# Editing a minibinder against the putative glycosyltransferase EpsJ

The target is the putative glycosyltransferase EpsJ from Flavobacterium.

Target sequence: MLRYTVVIPLFNKEKYIAKTISSLAFQSKKPYEIILVDDASTDASLEVAQNSFLMYSEAFCTTKIEIIALTKNSGPGNARNIGLEKATGDLISFLDGDDYYEKEFIDKAVKYMYHEQLNFLVVGIKLNPSGVELPQIKKIKQHLTPINNELFGLHHPLFAVSSPYFFMGRGSNVIVARKCIGWHRYEVGSLLNEGVDFWYRVLKSVVESKSTSIGLLTGSYIRVTEVPGSLSRKKYAHWKELNIPPTVRRYEKSDNPFDLQLVGMLSLRWFGHAMKNLEDINHKIIFTYHHKKIWKKALLYKLKRHFVKNKV

Starting binder sequence: MDFEKKLFSDEFLDKLLFKFFLLFLNNYPNFKSEEEFLLFMEDELDEYFDKYEKRFEDEEAKERL

The two are predicted to dock like this:
């Protein structure tokens, strides 16, 4: 049976981490290994996490638990990379310290990945409190091959994940055979969309190996918390505070149509983030004009996707 | 006239960017999340493109008559 490793990056989530850990304790199938990496929290996060593991010690009696307390905050990408280096299971996932699993999730994920020989699994999520469920299945149905009522294979996985209606790498929603990660690591220092960047690179490697075994599990088994004051909710006084997302920068000169579609989607997402969180209308205007080439390119690829019916 | 060539023109993309900016300004306060906003904007762009494609096809049909 496949051994499931959970890596938990932790930074200033004292109000949430207890529920994250309890959701693992109450799994119908316990994880093989939990690696929690505290990124130098300044609140009670580490203490709450330690107390939660002690509270549920009987539930975790067959689980290997490692807690790593860093002395310097270096961002969630670094914390995830440290946990990845320590991981020993067959499957790996990254569970943010404010997200949580539904009770049957690990059991279903392990069974489905084993029986269907999946190396890469994207999982449906539900955002709290907005209630948004992702991906929007009806909008991506052309990329899906039903396996059962909640599990699908992906036809053209790189084309599917570049769709704005698909969702990968936000809110703890990818499980992968650990061997498939290889040398890929999170970009350290990136604050937004670092997960999408990492998982797209891993996915490209899985596809290129021509042993493509990629699935989508619906049912919203992962709950993603929308935390006030998080990096995704940061307000900006100046337009220069908004850095170009890593995927947009990495693939800006690519001629690969899948890279370009993903860049276009993330550029529009970045635009929305900036418009919501820049406080001054003049900075919104300057930001828009300063990056005019990025926006026009994003719209161009949106047009191409919309009007070209025979995309692979 | 080549429909794709017209759609990819810098003039059309400038108009589209302006429409995209106005759609944001008029609608962004109504969204619970960035994801909801993104999906709204994607749907609005799809609808706009469908209407534009239909008008272009109608104009091509008139030229043939």
């Amino acid at each position: 049976m496949l051994r499931y490793t959970v890596v938990i990056p932790l930074f200033n989530k004292e109000k949430y981490i207890a529920k994250t850990i309890s959701s693992l304790a109450f799994q119908s199938k316990k994880p093989y290994e939990i690696i929690l990496v505290d990124d130098a929290s300044t609140d009670a996060s580490l203490e709450v996490a330690q107390n939660s593991f002690l509270m549920y010690s009987e539930a975790f009696c067959t689980t290997k638990i490692e807690i790593i307390a860093l002395t310097k905050n270096s961002g969630p990408g670094n914390a995830r990379n440290i946990g990845l280096e320590k991981a020993t299971g067959d499957l790996i996932s990254f569970l943010d310290g404010d997200d949580y699993y539904e009770k049957e999730f690990i059991d279903k994920a392990v069974k489905y990945m084993y029986h269907e020989q999946l190396n890469f699994l994207v999982v449906g999520i539900k955002l709290n409190p907005s209630g948004v469920e992702l991906p929007q299945i009806k909008k991506i149905k052309q990329h899906l091959t039903p396996i059962n009522n909640e599990l699908f294979g992906l036809h053209h996985p790189l084309f599917a994940v570049s769709s704005p209606y698909f969702f990968m790498g936000r809110g703890s929603n990818v499980i992968v055979a650990r061997k498939c990660i290889g040398w890929h690591r999170y970009e350290v220092g990136s604050l937004l969309n670092e997960g999408v960047d990492f998982w797209y690179r891993v996915l490209k490697s899985v596809v290129e190996s021509k042993s493509t075994s990629i699935g989508l599990l619906t049912g919203s088994y992962i709950r993603v918390t929308e935390v006030p004051g998080s990096l995704s909710r940061k307000k900006y006084a100046h337009w220069k505070e908004l850095n170009i997302p890593p995927t947009v920068r990495r693939y800006e000169k690519s001629d690969n149509p899948f890279d370009l579609q993903l860049v276009g989607m993330l550029s529009l997402r970045w635009f929305g983030h900036a418009m919501k969180n820049l406080e001054d209308i003049n900075h919104k205007i300057i930001f828009t004009y300063h990056h005019k080439k990025i926006w026009k390119k994003a719209l161009l690829y949106k047009l191409k996707r919309h009007f070209v019916k025979n995309k692979v | 006239m080549d429909f794709e060539k017209k759609l990819f023109s810098d003039e059309f993309l400038d108009k589209l960017l302006f429409k995209f900016f106005l759609l944001f300004l008029n609608n962004y306060p109504n969204f619970k999340s960035e994801e909801e906003f993104l999906l709204f904007m994607e749907d609005e762009l799809d609808e706009y493109f469908d209407k534009y494609e239909k008008r272009f096809e109608d104009e091509e049909a008139k030229e043939r008559l």

All structures and binding outcomes here are computational predictions, and none has been measured.

## Helix 3 and the helix 1 contact patch

The first variant is E35I+F37N, in binder helix 3. E35 lies against target L134 and forms a salt bridge with target R170, while F37 covers target G272. The variant is a poorer predicted binder, so the starting design stays. It cannot be placed reliably on the target, leaving its contacts unknown. Removing a charge pair and an aromatic contact could both cost something, but their effects cannot be separated.

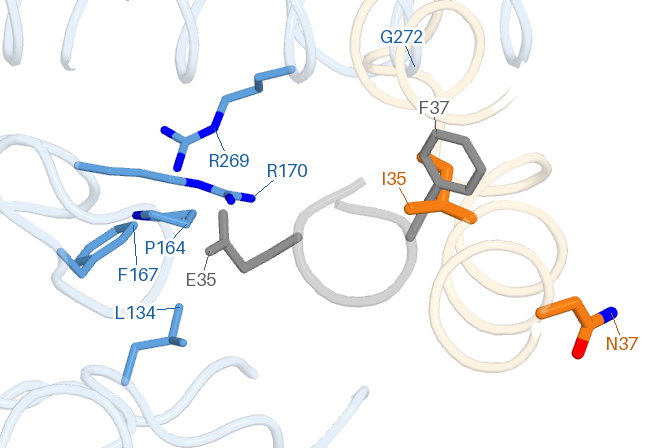
E35I+F37N is overlaid on the earlier design's pose near target L134, R170 and G272, with old side chains gray, new ones orange and target residues blue. Each close-up shows one of several predicted models, with close polar atoms joined by dashes; some don't hold up in repeat predictions, and the text doesn't count them.

F8E changes a helix 1 phenylalanine that rests on target L300 and K304. The modelled interaction gets much stronger, and this becomes the best design so far. E8 still touches target L300 and adds a salt bridge to K304. Glutamate probably suits the spot because its methylenes can meet the leucine while its carboxylate reaches the lysine. Contacts also appear farther away, including binder L25 against target K284.

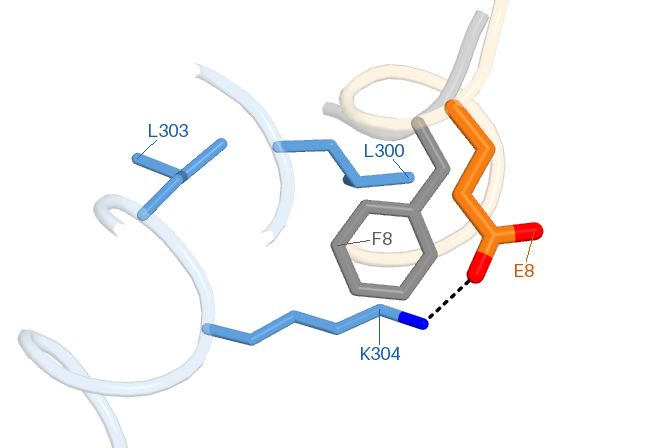
F8E is shown beside target L300, L303 and K304.

With E8 carried forward, F37S+E42W replaces the ring over target G272 and a glutamate that touches target P164 and Y165 and pairs with K302. Predicted binding is about the same, and neither edit is kept. S37 only grazes G272, while W42 spreads across target P164, M265, L268, K302 and R305. The added packing may offset the lost ring and salt bridge, or both positions may simply be tolerant.

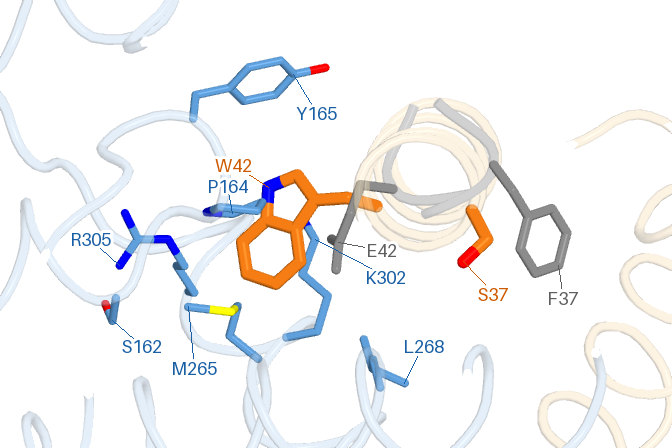
F37S+E42W is shown with target P164, Y165, M265, L268, K302 and R305.

F49M edits a helix 3 ring lying against target K302, L303 and H306. The variant is inferior by the score and is dropped. M49 reaches L303 and H306 but no longer K302, which suggests that a broad, rigid ring covers this stretch of target helix better than a flexible chain.

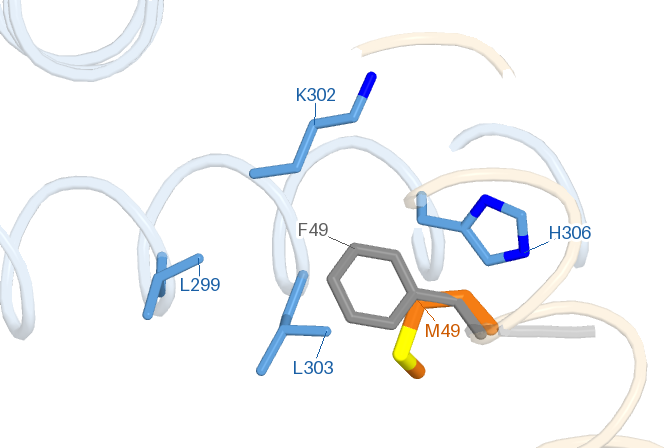
F49M is shown against target K302, L303 and H306.

L38Q puts an amide in place of a leucine that sits on target R269 and G272. The modelled interaction holds roughly steady, so L38 stays. Q38 still lies against R269 and hydrogen bonds to its backbone. Nearby, binder E35 trades its salt bridge with target R269 for one with R233 and approaches the like-charged target E226. These gains and losses plausibly cancel.

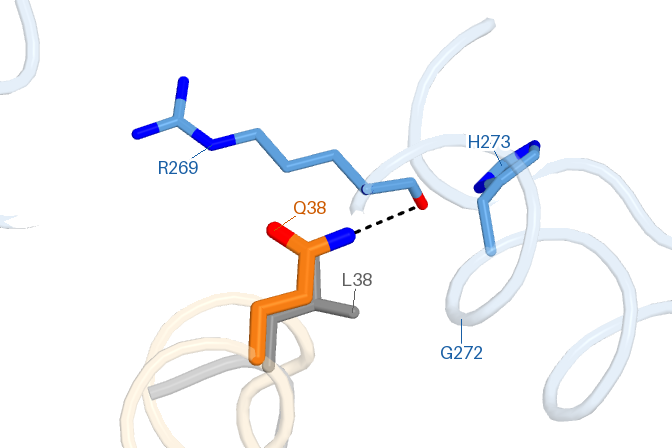
L38Q is shown near target R269, G272 and H273.

## Polar and aromatic contacts along helices 2 and 3

In F12N+E35A, the outgoing F12 touches target L303, while E35 touches target L127 and L134 and pairs with R170 and R269. This variant is predicted to bind much more weakly than the best design so far and is discarded. Neither new residue holds a consistent contact with the target. The loss of an acid beside the arginines is a likely contributor, though the lost phenylalanine may matter too.

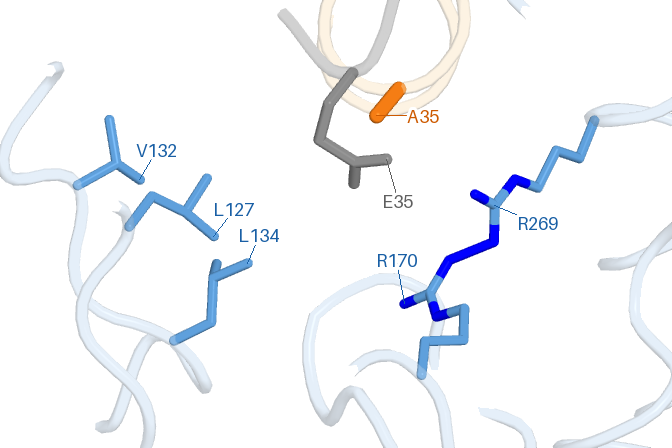
E35A is shown among target L127, L134, R170 and R269.

E35Q+L38V changes the same arginine-paired glutamate, along with the leucine on target R269 and G272. It is a far poorer predicted binder and is set aside. Q35 retains only target L134, and V38 only R269. Glutamine is close to glutamate in shape, so the missing charge is a reasonable suspect. However, valine is shorter than leucine and less favorable in a helix, and it could share the blame.

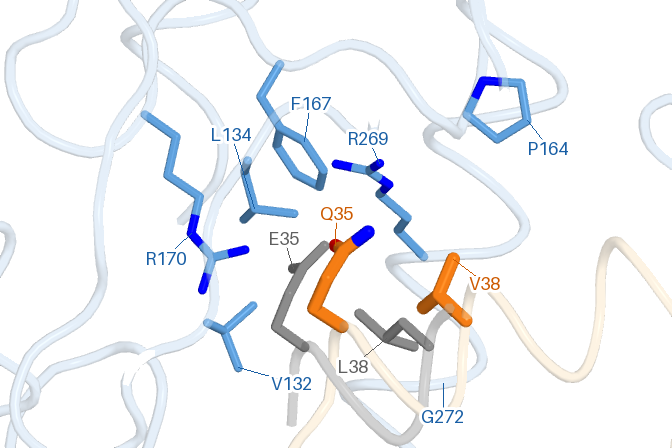
E35Q+L38V is shown with target L134, R170, R269 and G272.

F20E+Y28G replaces two rings on helix 2: F20, which contacts target L299, and Y28, which lies along target K276 and K284. The modelled interaction gets much weaker, and the edits are dropped. No dependable bound arrangement emerges, so there are no contacts to explain the result. A carboxylate probably fits poorly in the hydrophobic surroundings of binder position 20, and glycine may loosen the helix.

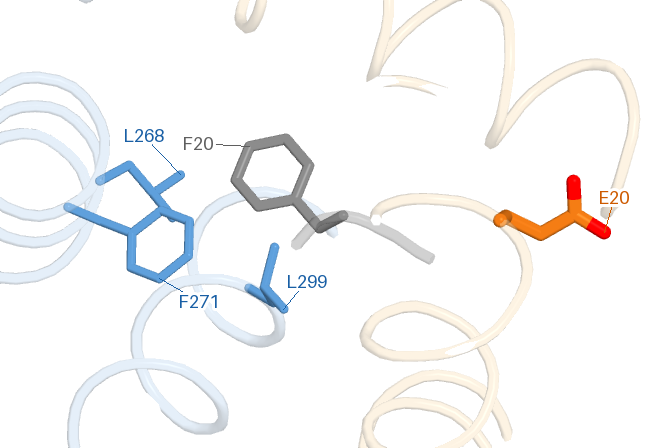
F20E is overlaid on the earlier design's pose near target L268, F271 and L299.

E42Q neutralizes the glutamate that rests on target P164 and Y165 and pairs with K302. Predicted binding is essentially unchanged, and E42 stays. Q42 keeps the packing and makes a hydrogen bond to K302, so a negative charge appears dispensable here.

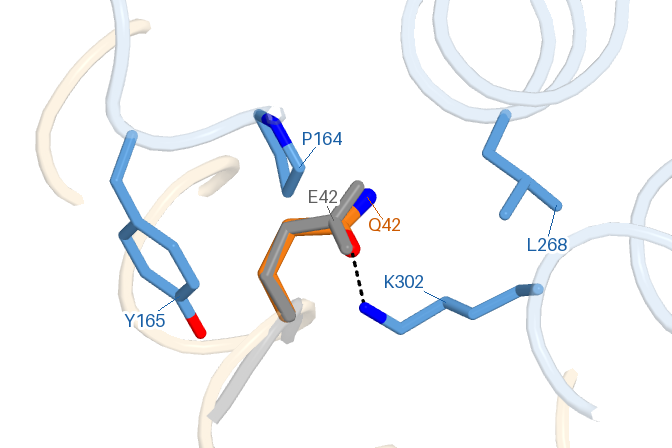
E42Q is shown beside target P164, Y165 and K302.

F20M+L38Q alters the ring on target L299 and the leucine on target R269 and G272. The variant is predicted to bind more tightly, and both edits enter the best design so far. M20 touches target L268, F271, W295 and L299, while Q38 again hydrogen bonds to the R269 backbone. Since L38Q alone made little difference, the gain likely comes from methionine settling into this hydrophobic patch, although the edits could cooperate.

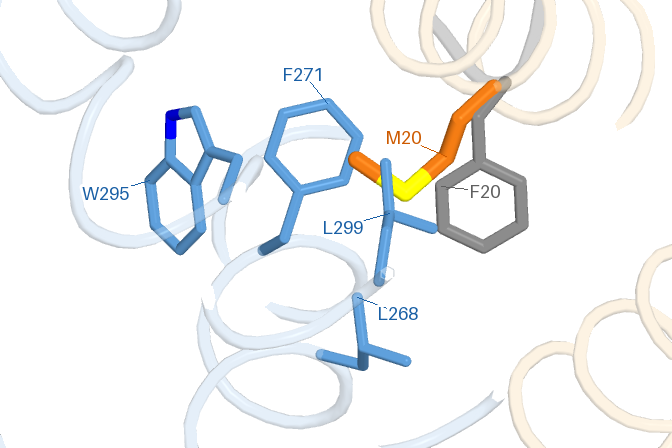
F20M is shown among target L268, F271, W295 and L299.

## Charged residues on helices 3 and 1

E36K+D43E edits two acids on helix 3. E36 touches target V132, while D43 pairs with target K139 and hydrogen bonds to Y165. The variant is about level with the best design so far by the score and is not adopted. K36 keeps V132 and hydrogen bonds to the backbone of target S130. E43 keeps the salt bridge but swaps its hydrogen bonds to Y165 for packing. This region seems to accept more than one polar arrangement.

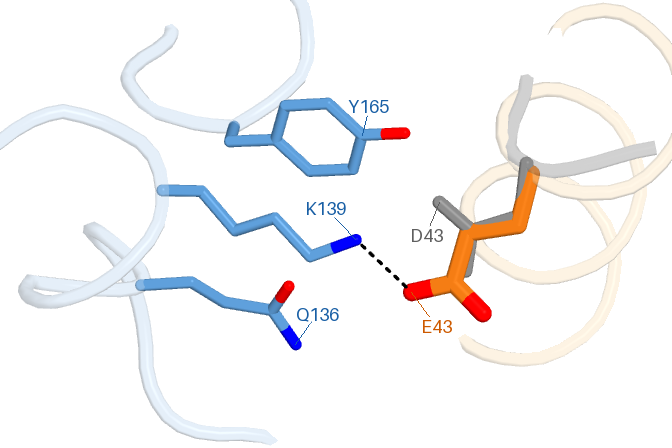
D43E is shown near target Q136, K139 and Y165.

E8D+E42K changes two glutamates that pair with target lysines, E8 with K304 and E42 with K302. The result is far inferior by the score, and both glutamates stay. The variant's placement is too uncertain to read contacts from. K42 may be repelled by target K302, which would fit with neutral replacements being tolerated there. The shorter D8 may also struggle to reach its partner.

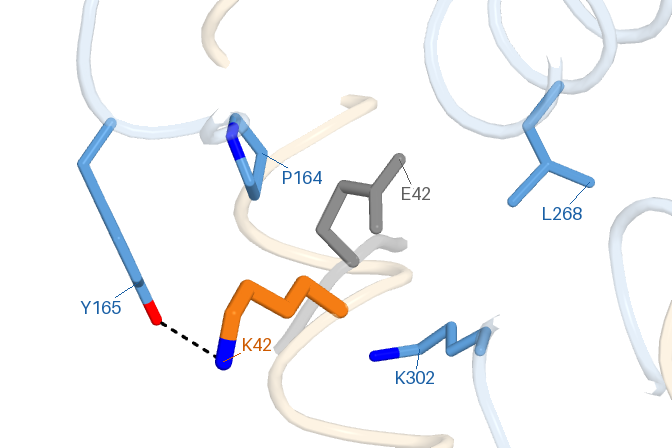
E42K is shown with target P164, Y165 and K302.

## Around target F271, M275 and L300

M20Y+F24S changes the methionine on target L268, F271, W295 and L299, plus the ring one turn away on target F271, G272 and M275. This is a better predicted binder and becomes the best design so far. Y20 keeps the methionine's partners except W295, and S24 touches only M275. Elsewhere, binder L17 regains target L299, and binder Y28 adds a backbone hydrogen bond with target K276. The edited residues' own contacts do not explain the gain. Perhaps a small residue beside a large one lets helix 2 sit better, but neither edit can be credited alone.

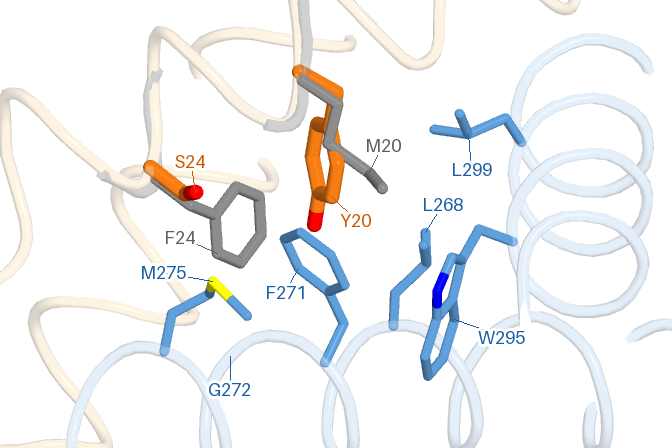
M20Y+F24S is shown against target L268, F271, M275 and L299.

E8I+F37H replaces the glutamate that touches target L300 and pairs with K304, and the ring now lying on target G272 and M275. The modelled interaction gets weaker, so neither edit is kept. I8 retains L300 without the salt bridge, and H37 only brushes target K276. That agrees with the preference for glutamate seen in F8E, though lost packing at binder position 37 may contribute.

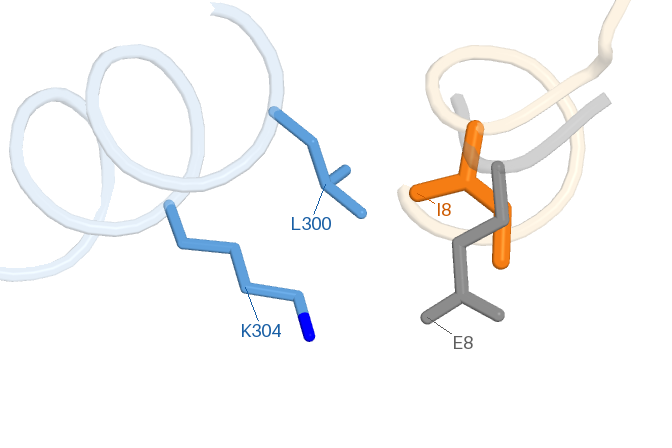
E8I is shown beside target L300 and K304.

F21Y adds a hydroxyl to a ring surrounded by target F271, M275, K284, I285 and T288. Predicted binding hardly moves, and F21 stays. Y21 keeps F271, M275 and T288, which suggests that these contacts are enough for an aromatic residue here.

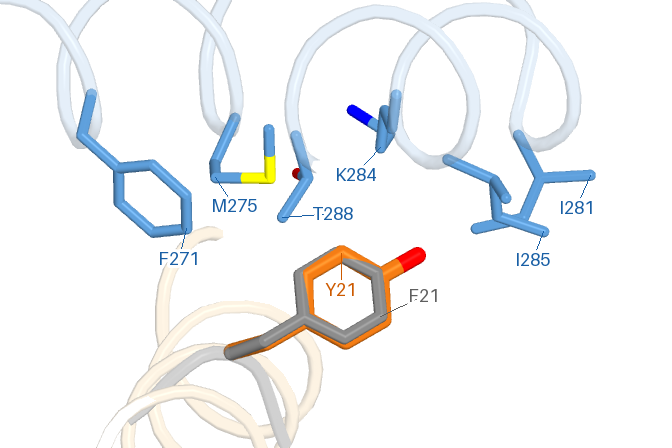
F21Y is shown among target F271, M275, K284, I285 and T288.

## The whole interface

The best design overall carries F8E+F20Y+F24S+L38Q and is predicted to bind much more tightly than the start.

Final binder sequence: MDFEKKLESDEFLDKLLFKYFLLSLNNYPNFKSEEEFQLFMEDELDEYFDKYEKRFEDEEAKERL

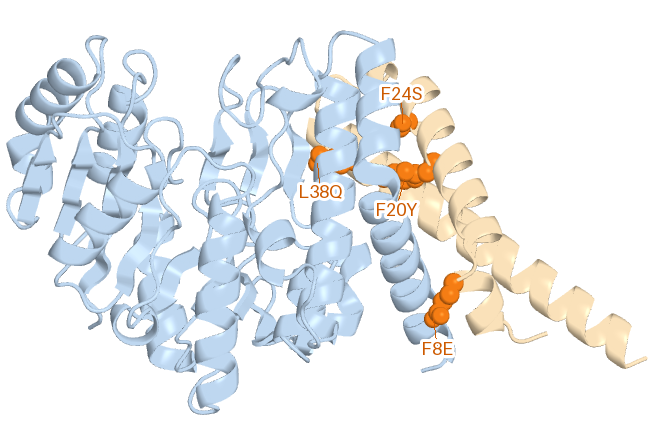
The final complex is shown with the target pale blue, the binder pale orange and the side chains that differ from the start as orange spheres.

The predictions favor a largely hydrophobic helix 2 face against target L268, F271, M275 and L299, flanked by acids that meet the target's lysines and arginines. Binder position 20 suits a large uncharged residue, with tyrosine doing best when accompanied by serine at 24. Position 21 takes phenylalanine or tyrosine, and on helix 3, position 49 prefers phenylalanine to methionine.

Among the binder's charges, glutamate at 8 opposite target K304 has the clearest support. Glutamate at 35 near target R170 also looks worth keeping, although it was only ever replaced alongside another edit. Binder positions 36, 38, 42 and 43 allow some variation.

The predictions argue against neutralizing binder position 35, putting a hydrophobic residue at 8, placing an acid at 20 or setting a lysine at 42 next to target K302. Apart from position 8, these warnings rest on paired edits and are less certain.